Mutating a nanobody against ribosome maturation factor RimP

The target is ribosome maturation factor RimP from a Marinimicrobia bacterium: MDTLKQKISDLIPEHMVLLDCVEFASQSRVKIVVDGKIPVDLSTTTTIARNVRDSGLLDSIYPQGFQLEVTSPGVDAPLIHPIQFEKNIGKRIRLKMWGDSELIQVEICNVSEKGFDGKLVNGHKDIFQFDEIESAKVEIKF

The starting binder is this nanobody, numbered sequentially along its chain: QVQLVESGGGLVQVGGSLRLSCVVSGSIGPFYTIGWYRQAPGKRREMVADISAGWTTKYAGSVKGRFTISRDNAKKTSYLQMNNVKPEDTGVYYCRLVRKGEYWGQGTQVTVSS

Predicted complex (target, then binder):
């Protein structure tokens, strides 16, 4: 049978993904992190939490009760799934490519299955493949 | 340096279940494809299942509905849940990871017996 993470992932809406599922077993707590093509609001996390509770998955593991937290990534969290690039079209990211020590600032313009079209600070446009990316974060302005 | 280590192979009866694991060591970043191939003696290595960098799963027709692939990014591990196994599932199961090039594990033997 699948892991708890896989079973919870099957309950996530089609246009979203389960980024993480962490069990704090000694505290009977489960935290899940979700994301999607558009910003995740409270209504969405509340609905997902209800669906997970109603599924009975956690009751079988924690028959005496549990805490469930459903949240979305913080503003400084790394981008780890292509759907998060789609959510951030129009935003500038800090991008680290494999083999390079320098971070690149690029605006996400369009997202495809294998990468995205980006606009560099100097105005030049380029295509970036996901498998060439070591890490990416949305640029945080101070 | 990236390395793949498979585990969980062994003997399983026809109709039974077995779970394989592939642990990734080294720095690989988040955007890679990981999956499972298998090879019986005297046959070509064939794809069993994989999960893309976008976390989309694909299955060989012969295992669809019986096998489930998953990945745990925090543990850098892929799992292959094999249910209702058949004699034709016997072989060496290899973990494969693709990020530009490809990486292979050493394989784990699965033997289905009656």
């Amino acid at each position: 049978m699948d892991t708890l993470k896989q079973k919870i992932s099957d309950l996530i809406p089609e246009h979203m993904v389960l980024l993480d599922c962490v069990e704090f077993a000694s505290q009977s707590r489960v935290k899940i992190v979700v994301d999607g093509k558009i910003p995740v609001d409270l209504s969405t996390t509340t609905t997902i939490a209800r669906n997970v509770r109603d599924s009975g998955l956690l009751d079988s593991i924690y028959p005496q009760g549990f805490q469930l937290e459903v949240t979305s990534p913080g503003v400084d969290a790394p981008l780890i799934h292509p759907i998060q690039f789609e959510k951030n079209i129009g935003k500038r990211i800090r991008l680290k490519m494999w083999g390079d020590s320098e971070l690149i600032q690029v605006e996400i313009c369009n997202v495809s299955e294998k990468g995205f079209d980006g606009k560099l600070v100097n105005g030049h446009k380029d295509i970036f493949q996901f498998d060439e990316i070591e890490s990416a974060k949305v640029e945080i302005k101070f | 340096q990236v390395q793949l280590v498979e585990s969980g192979g062994g003997l399983v009866q026809v109709g039974g279940s077995l779970r394989l694991s592939c642990v990734v060591s080294g720095s690989i970043g988040p955007f890679y494809t990981i999956g499972w191939y298998r090879q019986a003696p005297g046959k070509r290595r064939e794809m069993v299942a994989d999960i893309s960098a976008g976390w989309t799963t694909k299955y060989a027709g012969s295992v669809k509905g019986r096998f489930t692939i998953s990945r745990d990014n925090a543990k850098k591990t892929s799992y292959l849940q094999m249910n209702n196994v058949k004699p034709e599932d016997t072989g060496v199961y290899y973990c494969r990871l693709v990020r530009k090039g490809e990486y292979w594990g050493q394989g784990t033997q699965v033997t289905v017996s009656s």

All structures and outcomes here are computed, and none has been confirmed by experiment.

Trial 1. Variant G54E, in CDR2, is predicted to be strongly affinity-lowering. In the starting design, binder G54 forms a backbone hydrogen bond with target H81; with glutamate there, the model cannot place the nanobody reliably. Glycine takes up little room and allows unusual backbone angles, so a long, charged side chain may crowd the site or distort the loop. The starting design remains the current lead.

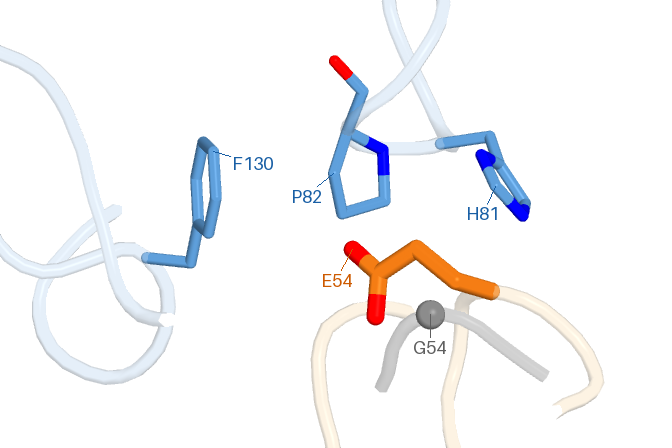
G54E laid onto the earlier pose near target H81, P82 and F130, with the old residue in gray, the new in orange and the target in blue. These views use one predicted model apiece and draw its polar contacts as dashes; the description keeps to bonds found in a majority of the models.

Trial 2. Per the model, R99P/K100S in CDR3 probably lowers affinity by a wide margin. Binder R99 had rested against target W98 and D131 and hydrogen-bonded to the latter's backbone, while binder K100 had contacted target D131 and formed a salt bridge with target E132. The variant has no dependable binding geometry. Two long, positive side chains disappear together from an acidic patch, so this trial cannot apportion the loss. Neither mutation is kept.

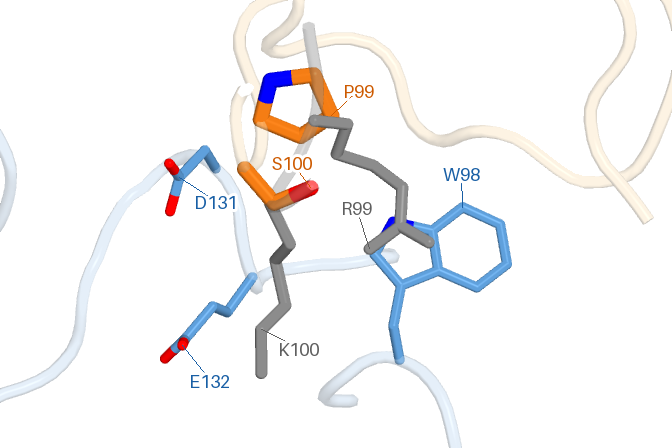
R99P/K100S beside target W98, D131 and E132.

Trial 3. What S52I/V98G produces is weaker predicted binding. Neither binder S52, in CDR2, nor binder V98, in CDR3, had touched RimP consistently. The isoleucine now meets target K114 and the glycine grazes target D131, while binder F31, A53 and W55 gain contacts. However, binder G54 loses its hydrogen bond, and binder K100 no longer lies against target D131 and E132. The new contacts apparently fail to repay the losses, and the pair is dropped.

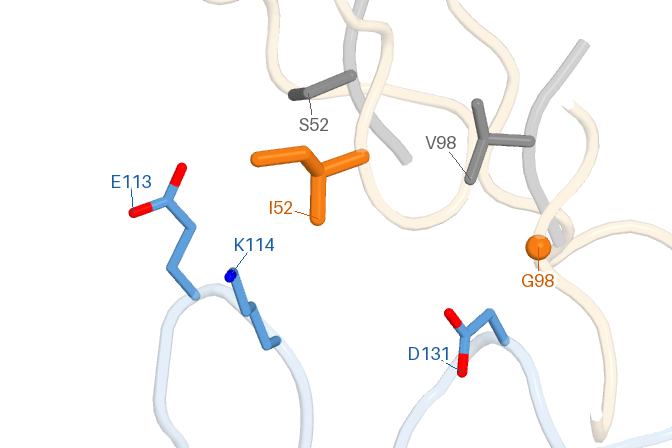
S52I/V98G with target E113, K114 and D131.

Trial 4. The binder with S52N/V98T is expected to outbind the current lead. These positions now carry small polar side chains, and neither engages the target steadily before or after the change. The contacts therefore do not explain the gain, although an indirect effect on loop shape is possible. Both mutations are carried forward in the new lead.

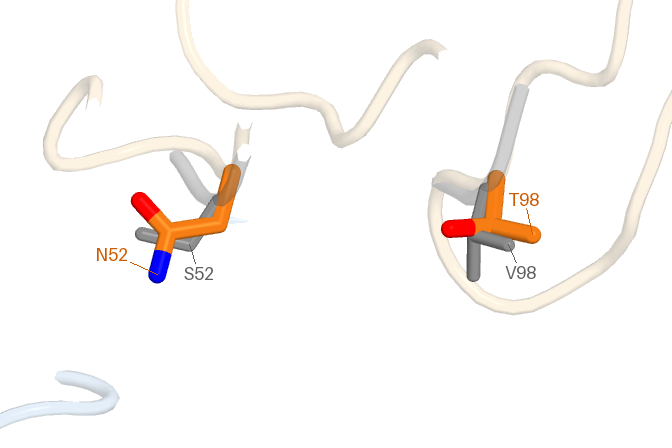
S52N/V98T, with no target residue near enough to be drawn.

Trial 5. Variant T33P/N52S is computed to be affinity-lowering. It puts proline in CDR1 and restores serine in CDR2, with no lasting target contact at either position, old or new. Yet the nanobody shifts: binder A53 reaches target F130 and D131, binder W55 trades target L19 for P82, binder G54 loses its hydrogen bond, and binder R99 leaves target D131. Either mutation could be reshaping the loops, and both are discarded.

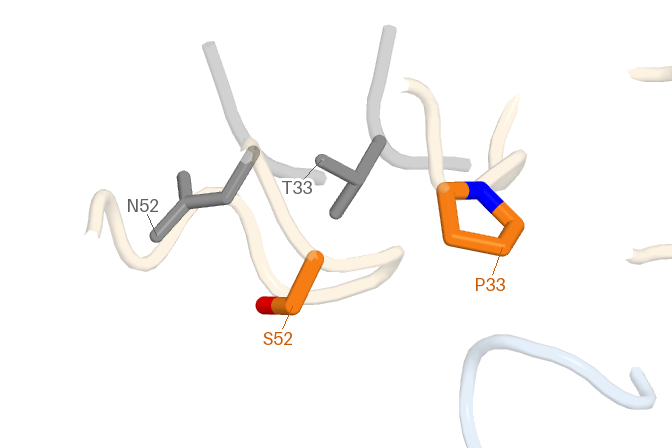
T33P/N52S, with all target residues too distant to be shown.

Trial 6. According to the model, R99P alone probably lowers affinity sharply. The binder's arginine lies against target W98 and D131 in the current lead, and the proline variant yields no trustworthy complex. Arginine suits a site that pairs an aromatic ring with an acid, whereas proline lacks its reach and charge and also constrains the backbone. This mutation could by itself account for the result of trial 2. Arginine stays.

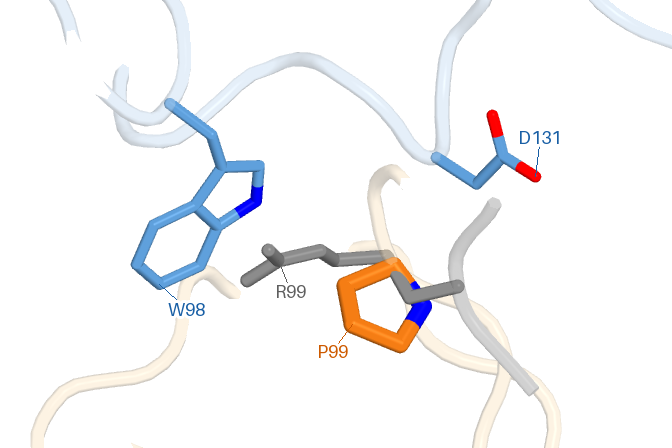
R99P next to target W98 and D131.

Trial 7. What I28V/A53F/K100S produces in the model is tighter binding. Binder A53 had only brushed target P82, but phenylalanine spreads across target P82, K114, F130 and D131. Binder position 100 exchanges its salt bridge to target E132 for a hydrogen bond between its backbone and that of target D131, from which binder R99 withdraws. In CDR1, valine skims target W98 as isoleucine did. Filling the partly hydrophobic patch beside CDR2 is a plausible source of the gain, though no mutation is isolated. All three enter the lead.

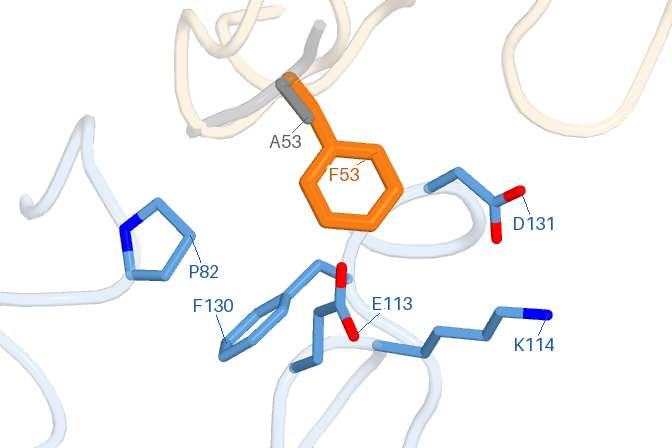
A53F among target P82, E113, K114, F130 and D131.

Trial 8. The binder with S27R/G29D is predicted to fall far short of the current lead. Both original CDR1 residues lightly touch target W98, and the glycine also approaches target E134. After mutation, the model finds no convincing placement. Aspartate may be repelled by that glutamate, or the loop may simply have no room for larger residues. The lead is unchanged.

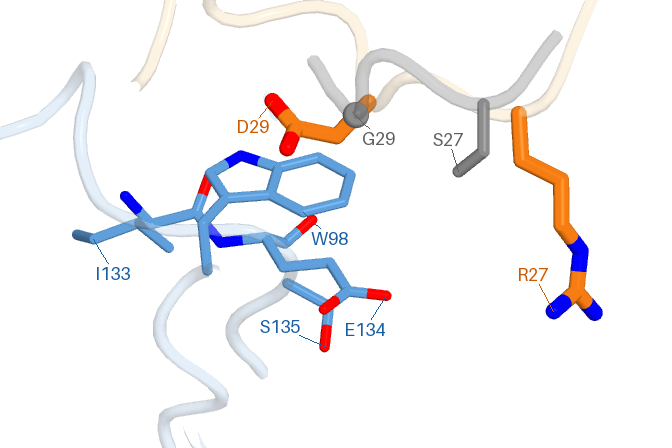
S27R/G29D laid onto the earlier pose, with target W98, I133, E134 and S135.

Trial 9. Variant V28F/S100E is modelled as strongly affinity-lowering. Binder V28 had made glancing contact with target W98, and binder S100 had held the backbone hydrogen bond to target D131. The variant's position is too uncertain to assign contacts. Glutamate would bring negative charge toward target D131 and E132, and phenylalanine may be too bulky for its place in CDR1, but the two effects cannot be separated. Neither mutation is retained.

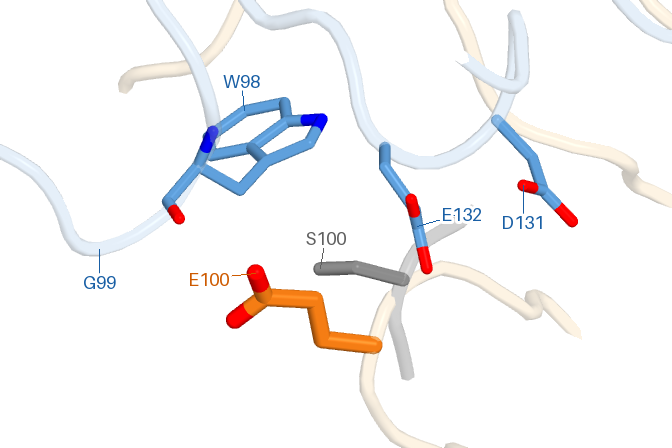
S100E near target W98, G99, D131 and E132.

Trial 10. Per the model, F53W/W55N in CDR2 probably causes a large drop in affinity. The new tryptophan retains contact with target P82, F130 and D131, though not K114. Binder W55 had covered target L19, I80 and H81, whereas asparagine holds on to nothing. The nanobody also moves, and binder G54 loses its hydrogen bond. Removing a broad ring from a largely nonpolar surface is a likely cost, although extra bulk at binder position 53 may contribute. The pair is set aside.

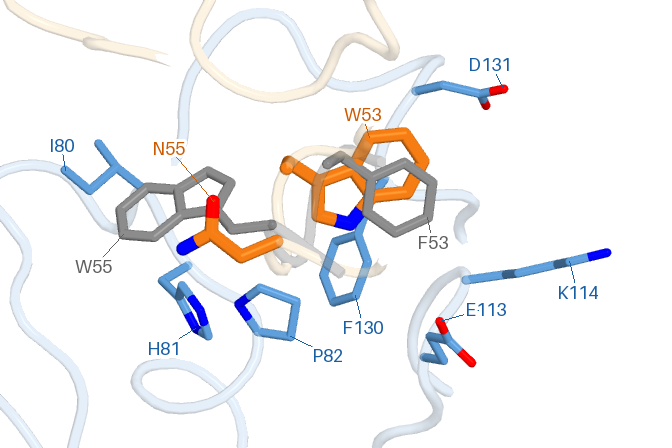
F53W/W55N with target I80, H81, P82, E113, K114, F130 and D131.

Trial 11. What S27T/F53Y/G54P produces is much weaker computed binding. Threonine sits more fully against target W98 than serine did, but tyrosine keeps only target P82 and F130, giving up K114 and D131. Proline, which has no backbone NH, forfeits the hydrogen bond to target H81, and binder F31 parts from target P82. Together with trial 1, this suggests that binder position 54 needs glycine, though the other mutations may share the cost. None is adopted.

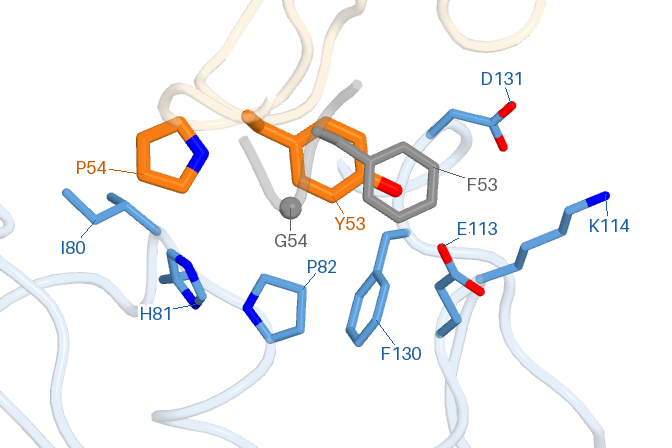
F53Y/G54P alongside target I80, H81, P82, E113, K114, F130 and D131.

Trial 12. The binder with V28I/F53A/S100R underperforms the current lead in predicted affinity. This nearly reverses trial 7. The new arginine replaces the backbone hydrogen bond with a salt bridge to target E132, binder R99 regains target D131, and isoleucine still only skims target W98. Alanine, however, reduces the phenylalanine's broad contact to a faint touch on target P82. Covering that patch appears to be worth more than the salt bridge, and the lead stands.

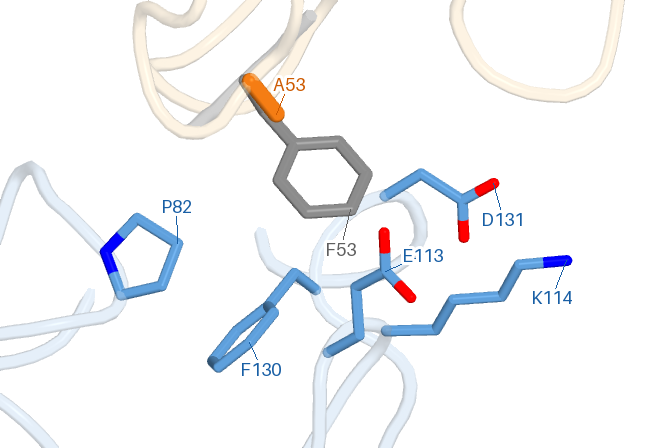
F53A facing target P82, E113, K114, F130 and D131.

Trial 13. Variant G29A/P30Y/S100R is predicted to be severely affinity-lowering. In the current lead, binder G29 lies at the edge of target W98 and E134, binder P30 rests on target I80, and binder S100 bonds to the backbone of target D131. No reliable complex emerges for the variant. Because S100R allowed a defined complex in trial 12, suspicion falls on the CDR1 mutations, which remove a glycine and proline that may shape the loop. All three are dropped.

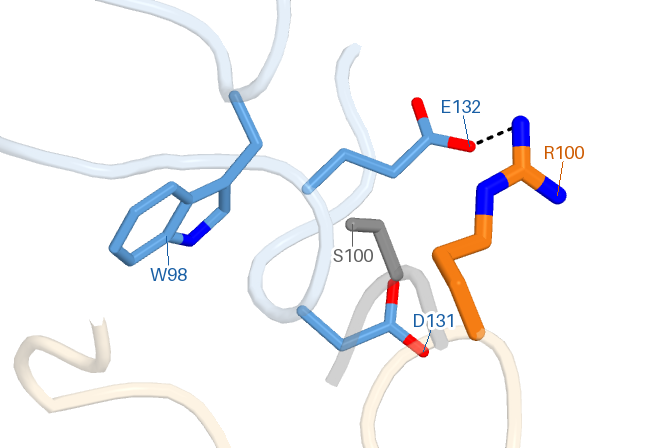
S100R beside target W98, D131 and E132.

Trial 14. The model indicates that F53I probably boosts affinity for the target. Isoleucine preserves the CDR2 contacts with target P82, F130 and D131 but no longer reaches target K114, and binder F31 loses its contact with target P82. The gain thus comes despite fewer contacts. A compact, branched hydrophobic side chain may fit against the target's proline and phenylalanine more comfortably than an aromatic ring does. This variant becomes the current lead.

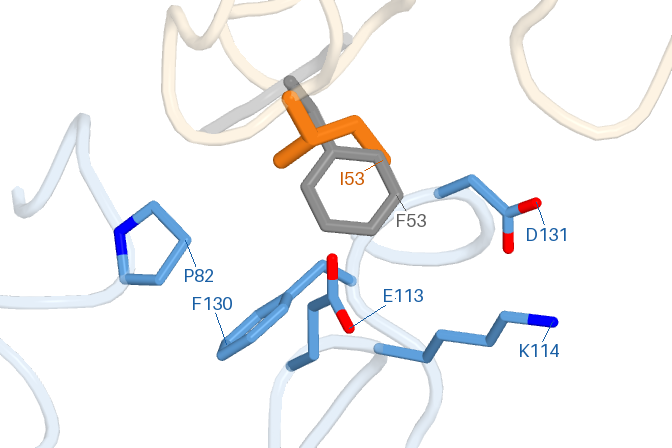
F53I among target P82, E113, K114, F130 and D131.

Trial 15. What G29F/P30D/S100G produces is far weaker modelled binding. The replaced residues had, respectively, grazed target W98 and E134, leaned on target I80, and hydrogen-bonded to the backbone of target D131. The variant cannot be positioned with confidence. Phenylalanine may crowd CDR1, aspartate is a poor partner for a nonpolar side chain, and glycine may loosen CDR3, but their shares are unknown. The lead is retained.

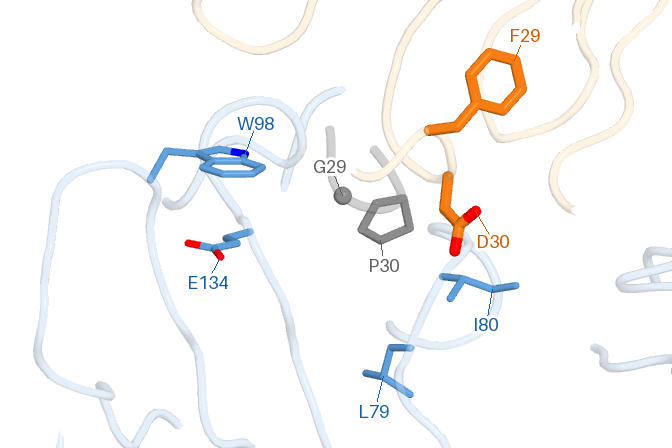
G29F/P30D laid onto the earlier pose, with target L79, I80, W98 and E134.

Trial 16. The binder with S27Y/P30D is expected to trail the current lead by a large margin. Binder S27 by now sits against target W98, and tyrosine keeps that contact while extending to target E134. Aspartate still meets target I80, as proline did, but binder W55 loses touch with that residue. A contact can persist while its chemistry worsens: a carboxylate against isoleucine probably sheds water without gaining a polar partner. The tyrosine may also carry a cost, and neither mutation is kept.

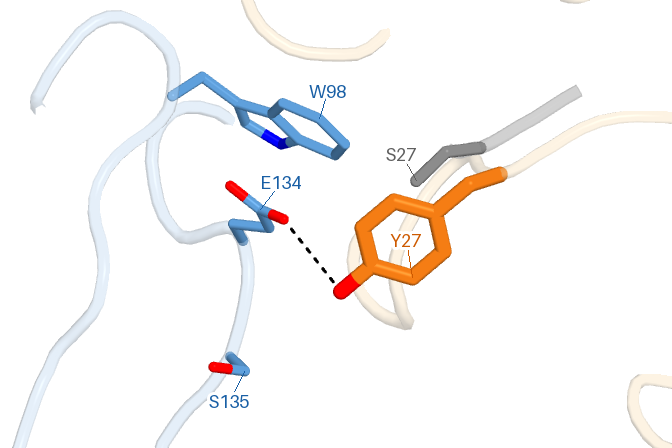
S27Y near target W98, E134 and S135.

Trial 17. Variant G29M is computed to be strongly affinity-lowering. The binder's glycine makes only marginal contact with target W98 and E134, yet methionine leaves the model without a credible complex. Variants carrying aspartate, alanine or phenylalanine here fared similarly, and this trial isolates the position. Glycine seems to be needed for its small size or backbone freedom, and it stays.

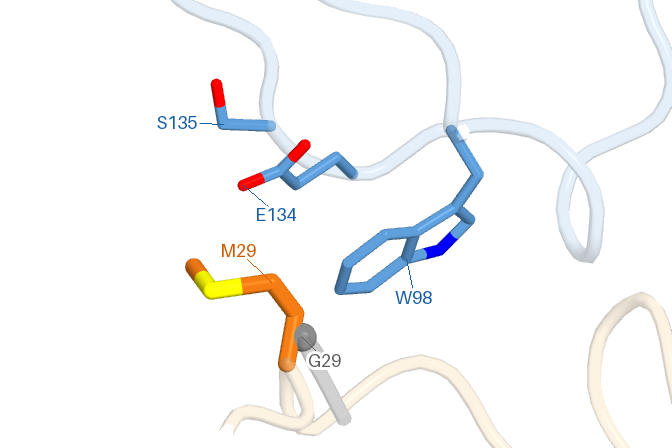
G29M laid onto the earlier pose, with target W98, E134 and S135.

The best design overall is the lead from trial 14, which carries I28V/S52N/A53I/V98T/K100S, has a confidently modelled interface and is predicted to bind far better than the starting nanobody: QVQLVESGGGLVQVGGSLRLSCVVSGSVGPFYTIGWYRQAPGKRREMVADINIGWTTKYAGSVKGRFTISRDNAKKTSYLQMNNVKPEDTGVYYCRLTRSGEYWGQGTQVTVSS

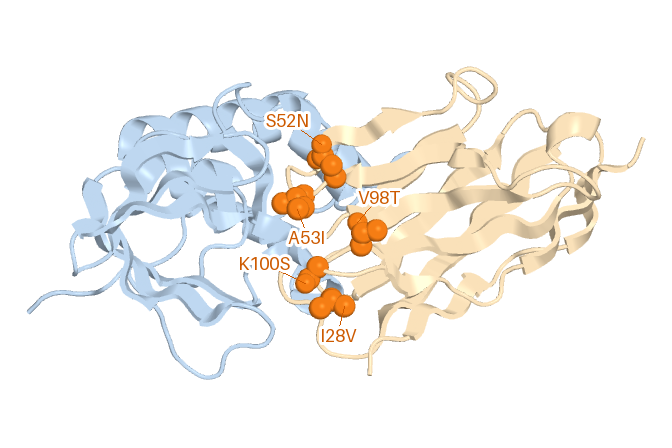
The whole final complex, with the target in pale blue, the binder in pale orange and the side chains that differ from the start as orange spheres.

Against RimP, the predictions favor a hydrophobic center built from CDR1 and CDR2. Binder F31, which no trial mutates, lies against target I80, H81, F85, F130 and I133. Binder P30 meets target I80, and binder W55 covers target L19, I80 and H81. At binder position 53, a medium-sized hydrophobic residue is favored against target P82, F130 and D131, with isoleucine ahead of phenylalanine.

Around this center, the predictions favor binder R99 against target W98, with binder S27 alongside, and accept serine at binder position 100, bonded through its backbone to target D131 without a salt bridge. Binder V28, N52 and T98 belong to improved variants, but their separate contributions are unknown, as are those of the framework residues R19 and Q81, which touch target M1.

The predictions disfavor replacing binder G29 or G54 and putting proline at binder position 99. Less directly, from combined mutations, they also argue against acidic residues at binder positions 30 and 100 and against a small polar residue in place of binder W55. What they favor overall is well-fitted nonpolar contact from loops that keep these two glycines.